# Mutating a minibinder against YbeY

The target is the rRNA maturation RNase YbeY from Metamycoplasmataceae.

Target sequence: MNELSIKNNSKHKFLFRKDFNNILECFANIFKYKHPIKVDVLITTNEEIRQISKEYRNINKETDVLSFPFEFKNLSSQLGFIFLGEIILSYEKIKFQANKFNHSIRREICYLFAHGLVHLSGRDHKKSEQDEKEFNSLVELIMNKLEIFRN

Starting binder: MKTAKELLSDLFKELIEIARENADDKEEAIRLVDEKVDEFTKDFNKKYTDKQIRYQAKRYIDAFQRQLKEKIKNQ

Predicted complex (target, then binder):
């Protein structure tokens, strides 16, 4: 019932759909949505995410994740689902960061996807120290329940 | 005077009504949705010249339009 639309504009094969589906199901259970939720995911390059960031935030800088909450969730619920928005992930940046921090690509990309989902839920970790702690604890809750990162 | 967010909300409500009013003809419903989006986008871009406002609006519209068209096709 919950749905991911994944588009891959990178040159890398995307191997993490099952992991992302598990994360989405865990997230939906924690947040107790009344309708099936839908999320768009774009797996992309450093160049493309930099252009999107420039056009959205007027900052010409690559990053690992961007999230675009859909601000009209009540209207999508009239169609029988809640469209949460989009999460955009740079595979190249994530691969670089996984190597730099000695993490698997799987661990890094799944963490950033969960981080993006919590952001799409309307949480913002930048407003206060309490908001940051709550945000981080929700991401950690998702990651811990899945046990796929204990190794 | 309506805000950009209020104009977008009005568009999406109208697209939902188009889908409901044309439930018996999926191809016509999709055509009317596409036509309304094109018309709205022209008028919206005339009113708002700021690139970031236009870009944000485009992302909302593209996402809602795609989801609505999928709903129409699958009902």

Every structure and binding outcome here is predicted by computation, and none is measured.

## Round 1

The binder's third helix takes Gln52 to Val and Ala63 to Met. Gln52 grazes the target's Lys54 through Arg57, while Ala63 rests on its Phe83.

The mutant is predicted to bind more weakly. Val52 stays peripheral, and Met63 reaches further, to the target's Phe70, Gly85 and Glu86. Methionine may crowd a spot suited to something small, though either mutation could be responsible.

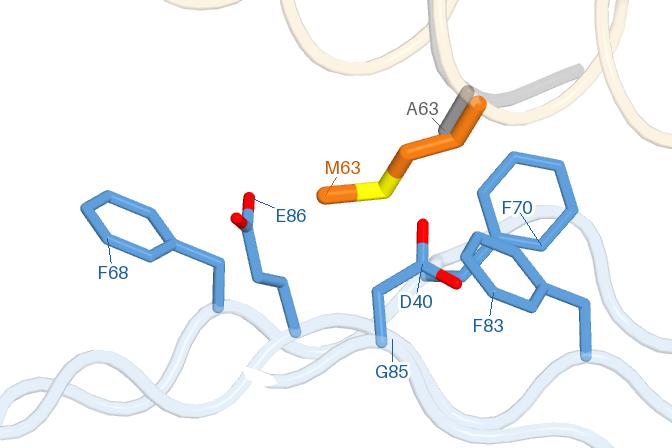
Ala63 to Met, with the old side chain gray, the new one orange, and target residues including Phe70, Phe83 and Glu86 blue. Throughout, dashed lines are the polar contacts of just the one model drawn; some don't hold up in repeat predictions, and the text doesn't count them.

## Round 2

Lys5 to Asn, in the binder's first helix, accompanies Tyr55 to Leu in its third. Lys5 lies against the target's Phe72, and Tyr55 against its Glu55 and Tyr56.

Predicted affinity is essentially unchanged, so the starting design stays. Both replacements keep the same partners, suggesting that neither the charge nor the ring is essential.

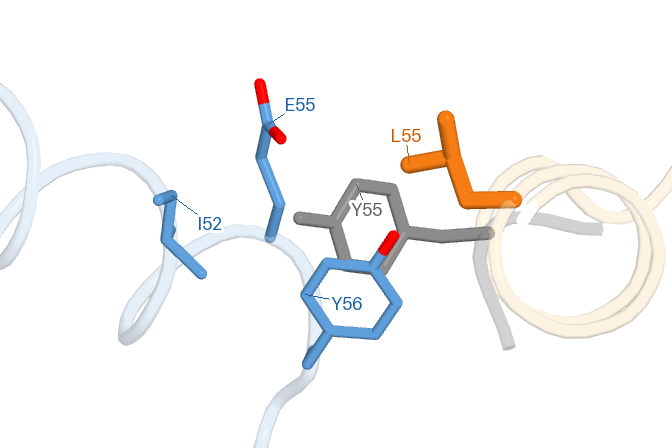
Tyr55 to Leu, beside the target's Ile52, Glu55 and Tyr56.

## Round 3

Next come Arg66 to Lys and Leu68 to Phe. Arg66 forms a salt bridge with the target's Asp40, and Leu68 touches its Leu79.

This pair scores below the best design so far. Lys66 keeps the bridge and adds a hydrogen bond to the target's Ser5, while Phe68 still meets Leu79. The contacts do not explain the loss, though the larger ring may fit poorly.

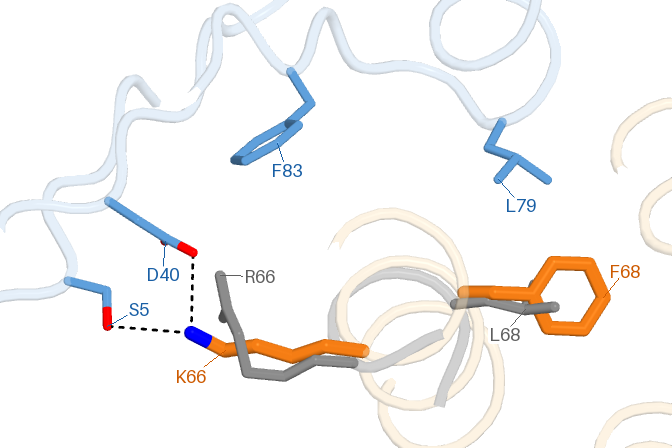
Arg66 to Lys and Leu68 to Phe, with the target's Ser5, Asp40 and Leu79.

## Round 4

Arg66 to Lys returns, now with Tyr60 to Asn. Arg66 pairs with the target's Asp40, and Tyr60 lies along its Phe70, Glu71 and Phe72 loop.

The variant scores level with the starting design, which is retained. Asn60 hydrogen-bonds to Glu71, including its backbone, perhaps compensating for the lost ring. Lys66 again holds Asp40, and its apparent harmlessness here points to Leu68 to Phe as the liability in round 3.

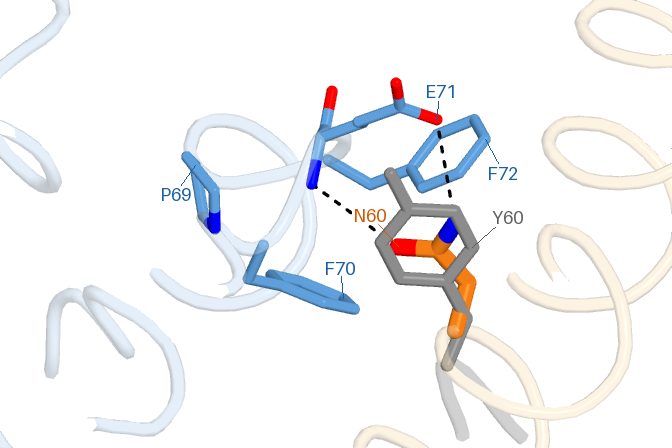
Tyr60 to Asn, beside the target's Pro69 through Phe72.

## Round 5

Leu8 to Val and Ser9 to Val alter first-helix neighbors that both touch the target's Phe72.

Predicted affinity falls. Both valines still reach Phe72, but the binder's Ile16 loses the target's Leu75. Adjacent beta-branched residues, which tend to disfavor helices, may disturb how this helix sits.

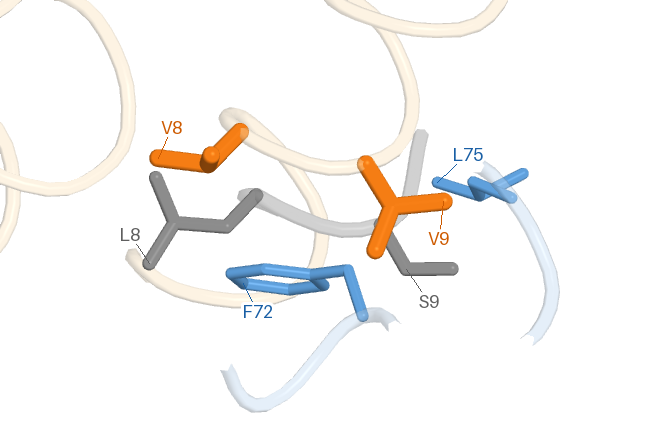
Leu8 to Val and Ser9 to Val, near the target's Phe72 and Leu75.

## Round 6

The same helix takes Phe12 to Leu and Ile16 to Phe. Phe12 contacts the target's Phe70, Phe72 and Leu75, and Ile16 its Leu75, Gln78 and Leu79.

The design is predicted to bind far more weakly. Leu12 keeps the same partners, but Phe16 retains only Leu79, and the binder's Phe64 loses Leu75. Moving the bulk along the helix probably spoils the fit around Leu75.

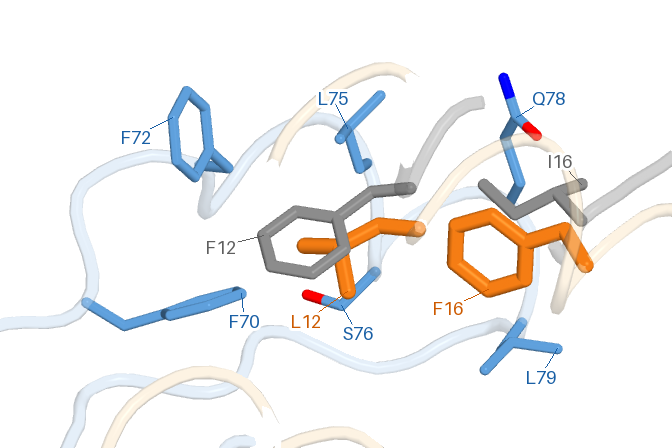
Phe12 to Leu and Ile16 to Phe, facing the target's Phe70, Phe72, Leu75 and Leu79.

## Round 7

Ser9 to Glu is paired with Tyr55 to Ala. Ser9 borders the target's Phe72, and Tyr55 its Glu55 and Tyr56.

The pair makes little predicted difference and is not adopted. Glu9 stays against Phe72, while Ala55 keeps only Tyr56. With most of its side chain gone, position 55 appears to contribute little.

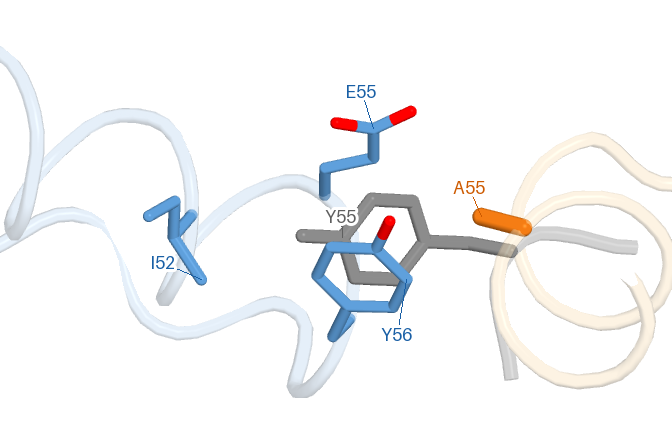
Tyr55 to Ala, near the target's Ile52, Glu55 and Tyr56.

## Round 8

The mutations are Gln52 to Asn and Arg59 to Glu. Gln52 skims the target's Lys54 through Arg57, while Arg59 leans on its Phe68 and forms a salt bridge with its Glu86.

Predicted affinity falls sharply. Asn52 only brushes the target's Glu55. Glu59 loses Phe68 and puts a negative charge beside Glu86, so repulsion in place of attraction is the likely cause.

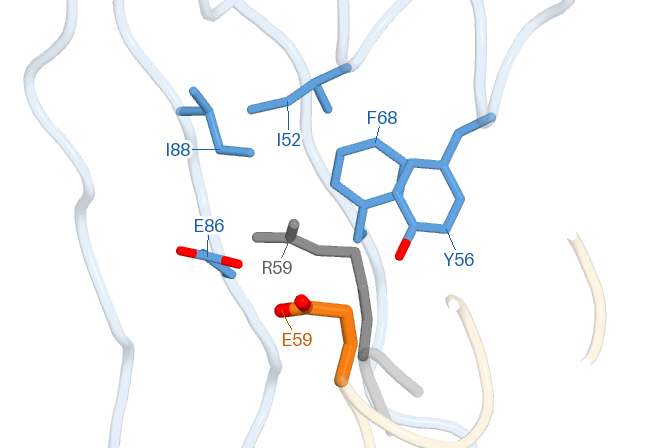
Arg59 to Glu, with the target's Tyr56, Phe68 and Glu86.

## Round 9

Ala63 to Val comes with Phe64 to Tyr. Ala63 meets the target's Phe83, and Phe64 nestles among its Phe70, Leu75 and Leu79.

The variant scores far below the best design so far. Both residues keep their partners, and Tyr64 adds a hydrogen bond to the Leu75 backbone. However, the binder's Phe12 loses Phe70 and its Ile16 loses Leu75, suggesting that the hydroxyl, the valine or both displace the first helix.

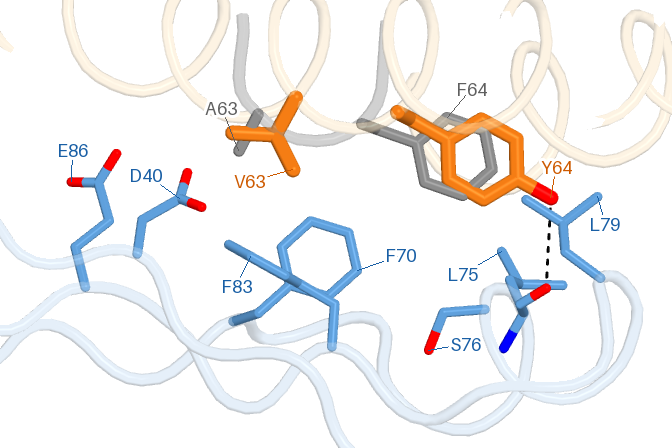
Ala63 to Val and Phe64 to Tyr, among the target's Phe70, Leu75, Leu79 and Phe83.

## Round 10

Lys13 to Arg joins a repeat of Gln52 to Asn. Lys13 rests on the target's Leu75, and Gln52 lightly contacts its Lys54 through Arg57.

Predicted binding holds steady, and the starting design remains. Both new side chains make only glancing contacts. Since Asn52 seems tolerated, Glu59 becomes the stronger suspect for round 8.

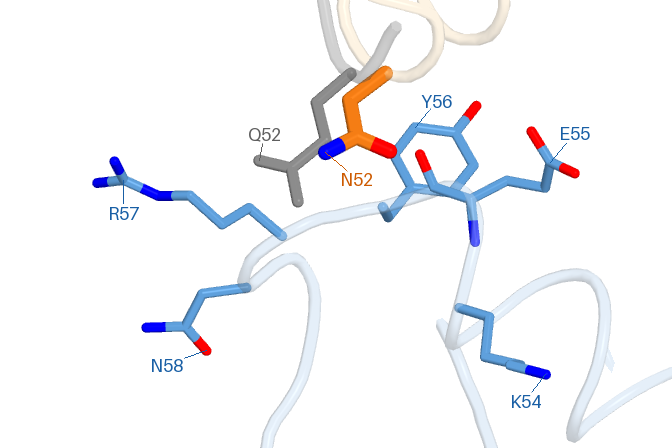
Gln52 to Asn, alongside the target's Lys54 through Asn58.

## Round 11

Tyr55 to Lys and Gln56 to Leu change binder residues that both touch the target's Tyr56, with Tyr55 also meeting its Glu55.

Together they are expected to hurt binding. Lys55 gains a salt bridge to Glu55 and a backbone hydrogen bond to Tyr56, and Leu56 keeps its contact. These contacts leave the decline unexplained.

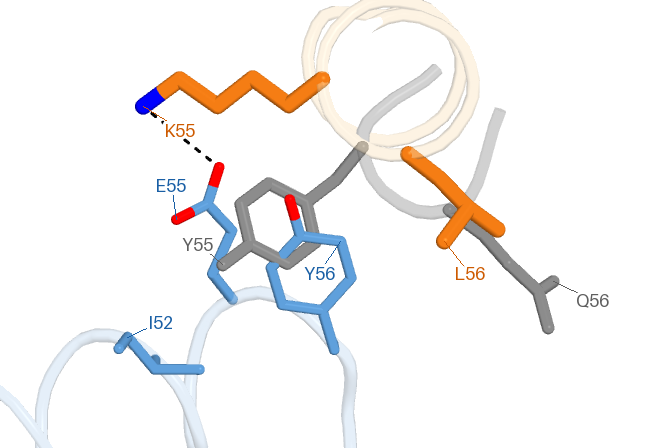
Tyr55 to Lys and Gln56 to Leu, with the target's Ile52, Glu55 and Tyr56.

## Round 12

Tyr55 to Trp is tried with Arg59 to Met. Tyr55 adjoins the target's Glu55 and Tyr56, and Arg59 its Phe68 and Glu86.

The design underperforms in silico. Trp55 trades Glu55 for the target's Ile52, while Met59 keeps only Phe68. Giving up the Glu86 salt bridge with nothing in return is a plausible cost.

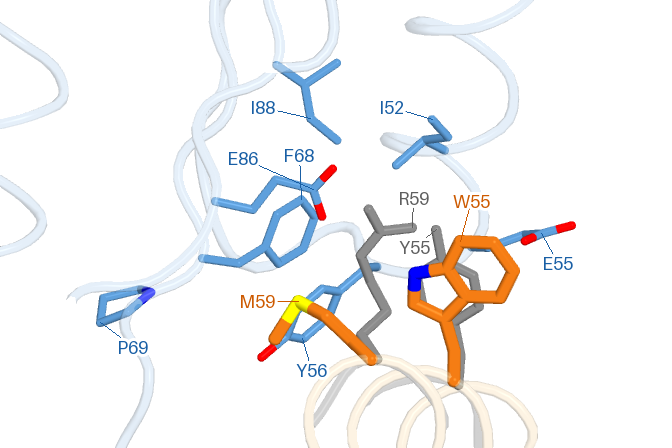
Tyr55 to Trp and Arg59 to Met, near the target's Ile52, Tyr56, Phe68 and Glu86.

## Round 13

Arg20 to Ala and Phe64 to Thr involve both contacting helices. Arg20 just reaches the target's Gln78, whereas Phe64 sits against its Phe70, Leu75 and Leu79.

The mutant is predicted to bind much more weakly. Ala20 has no stable partner, and Thr64 only grazes Phe70. Threonine probably leaves a hole in the hydrophobic center of the interface.

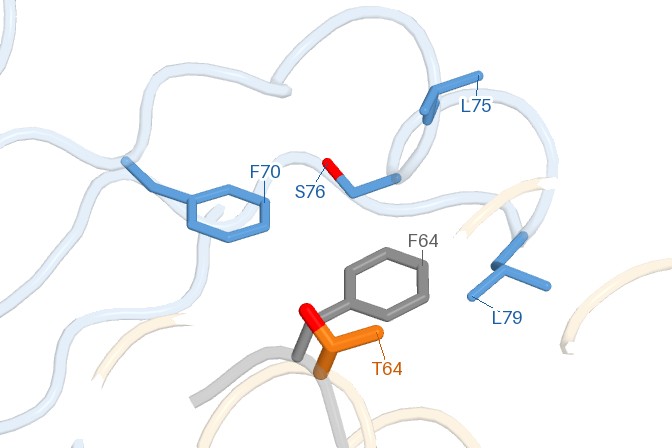
Phe64 to Thr, facing the target's Phe70, Leu75 and Leu79.

## Round 14

Leu8 to Ile accompanies Gln67 to Phe. Leu8 touches the target's Phe72, while Gln67 hydrogen-bonds to its Lys38 and lies against its Phe81 and Phe83.

Predicted affinity rises, and this becomes the best design so far. Ile8 keeps Phe72. Phe67 gives up the hydrogen bond but rests against Lys38, Phe81 and Phe83. A ring plausibly suits this aromatic patch better than an amide, although neither mutation is tested alone.

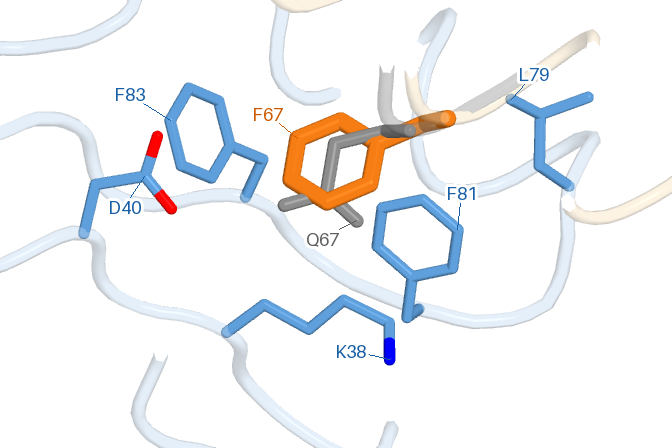
Gln67 to Phe, beside the target's Lys38, Phe81 and Phe83.

## Round 15

On this new background come Ile8 to Gln and Tyr55 to Ile. Ile8 contacts the target's Phe72, and Tyr55 its Glu55 and Tyr56.

The result scores far below the best design so far. Both replacements keep their partners, but the binder's Phe64 loses the target's Leu75 and Leu79, which Ile16 now touches. Position 55 accepted Leu and Ala, so polar Gln8 may be unsettling the hydrophobic cluster, though beta-branched Ile55 could contribute.

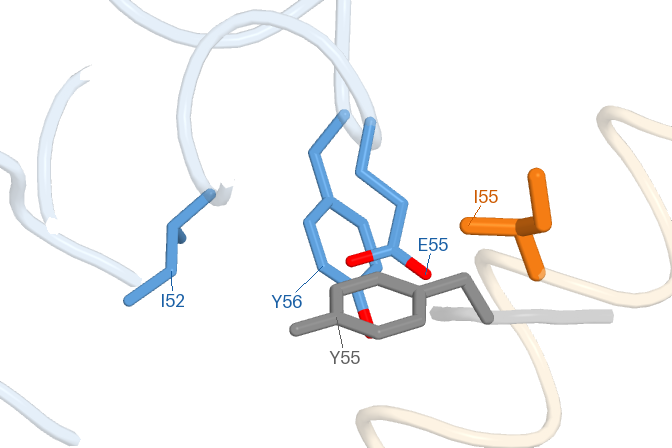
Tyr55 to Ile, with the target's Ile52, Glu55 and Tyr56.

## Round 16

Arg66 to Asn and Lys71 to Ile sit late in the third helix. Arg66 pairs with the target's Asp40, and Lys71 lies on its Leu79, hydrogen-bonding to that residue's backbone.

The pair is expected to hurt binding badly. Asn66 has no lasting target contact, and Ile71 shifts to the target's Phe81. The new hydrophobic contact apparently cannot replace the lost polar anchors.

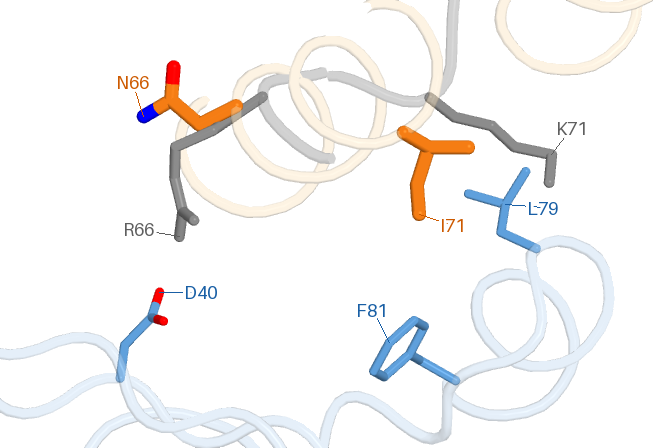
Arg66 to Asn and Lys71 to Ile, near the target's Asp40, Leu79 and Phe81.

## Round 17

Arg59 to Trp is combined with Tyr60 to Gln. In the current design, Arg59 touches and hydrogen-bonds to the target's Tyr56 and bridges to its Glu86. Tyr60 lines its Phe70 through Phe72.

The variant outperforms the best design so far in silico and replaces it. Trp59 spreads across the target's Phe68, Pro69, Phe70, Phe83, Gly85 and Glu86, hydrogen-bonding to Glu86. Gln60 keeps the loop contacts and adds hydrogen bonds to the Pro69 and Glu71 backbone. Unlike methionine, tryptophan offers both a broad surface and a donor for Glu86, which may outweigh the lost charge, but Gln60 could share the credit.

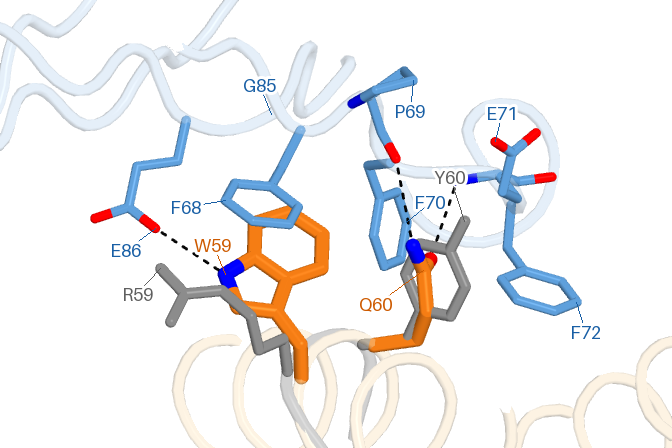
Arg59 to Trp and Tyr60 to Gln, against the target's Phe68 through Phe72, Gly85 and Glu86.

## Round 18

Met1 to Gly, at the binder's N-terminus, comes with Ala4 to Pro, early in the first helix. Neither original residue consistently touches the target.

Predicted affinity hardly moves, and the mutations are dropped. Both positions remain out of contact, which probably explains the indifference.

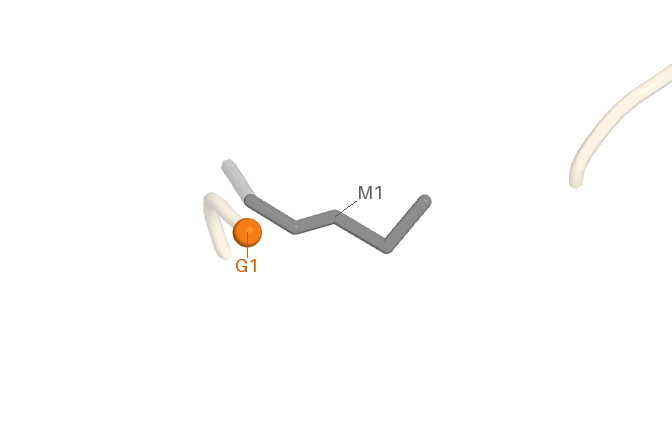
Met1 to Gly, with no target residue near enough to draw.

## The resulting design

The best design overall comes from round 17 and carries Leu8 to Ile, Arg59 to Trp, Tyr60 to Gln and Gln67 to Phe. It is predicted to bind far more tightly than the start, with a confidently modelled interface.

Final binder: MKTAKELISDLFKELIEIARENADDKEEAIRLVDEKVDEFTKDFNKKYTDKQIRYQAKWQIDAFQRFLKEKIKNQ

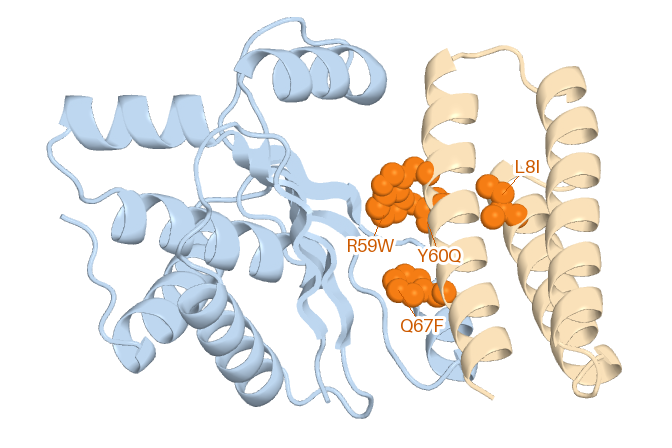
The final complex, with the target pale blue, the binder pale orange and the mutated side chains as orange spheres.

## What this target wants

The predictions favor a close hydrophobic fit to the target's Phe70, Phe72, Leu75 and Leu79, supplied by the binder's Phe12 and Phe64, with Ile or Leu at 8 and Ile at 16. They also favor Trp59 across the target's Phe68 and Glu86, Phe67 on its Phe81 and Phe83, and a small Ala63 between them. Among polar contacts, they favor Gln60 bonding to the target's loop backbone, a positive residue at 66 for its Asp40, and Lys71 for its Leu79 backbone.

Binder positions 1, 4, 5, 13 and 52 look more forgiving, and 55 accepts Leu or Ala. Since all mutations came in pairs, individual assignments are inferences, but the predictions argue against an acid at 59, extra bulk at 16, 63 or 68, polar substitutions at 8 or 64, and removing the anchors at 66 and 71 together.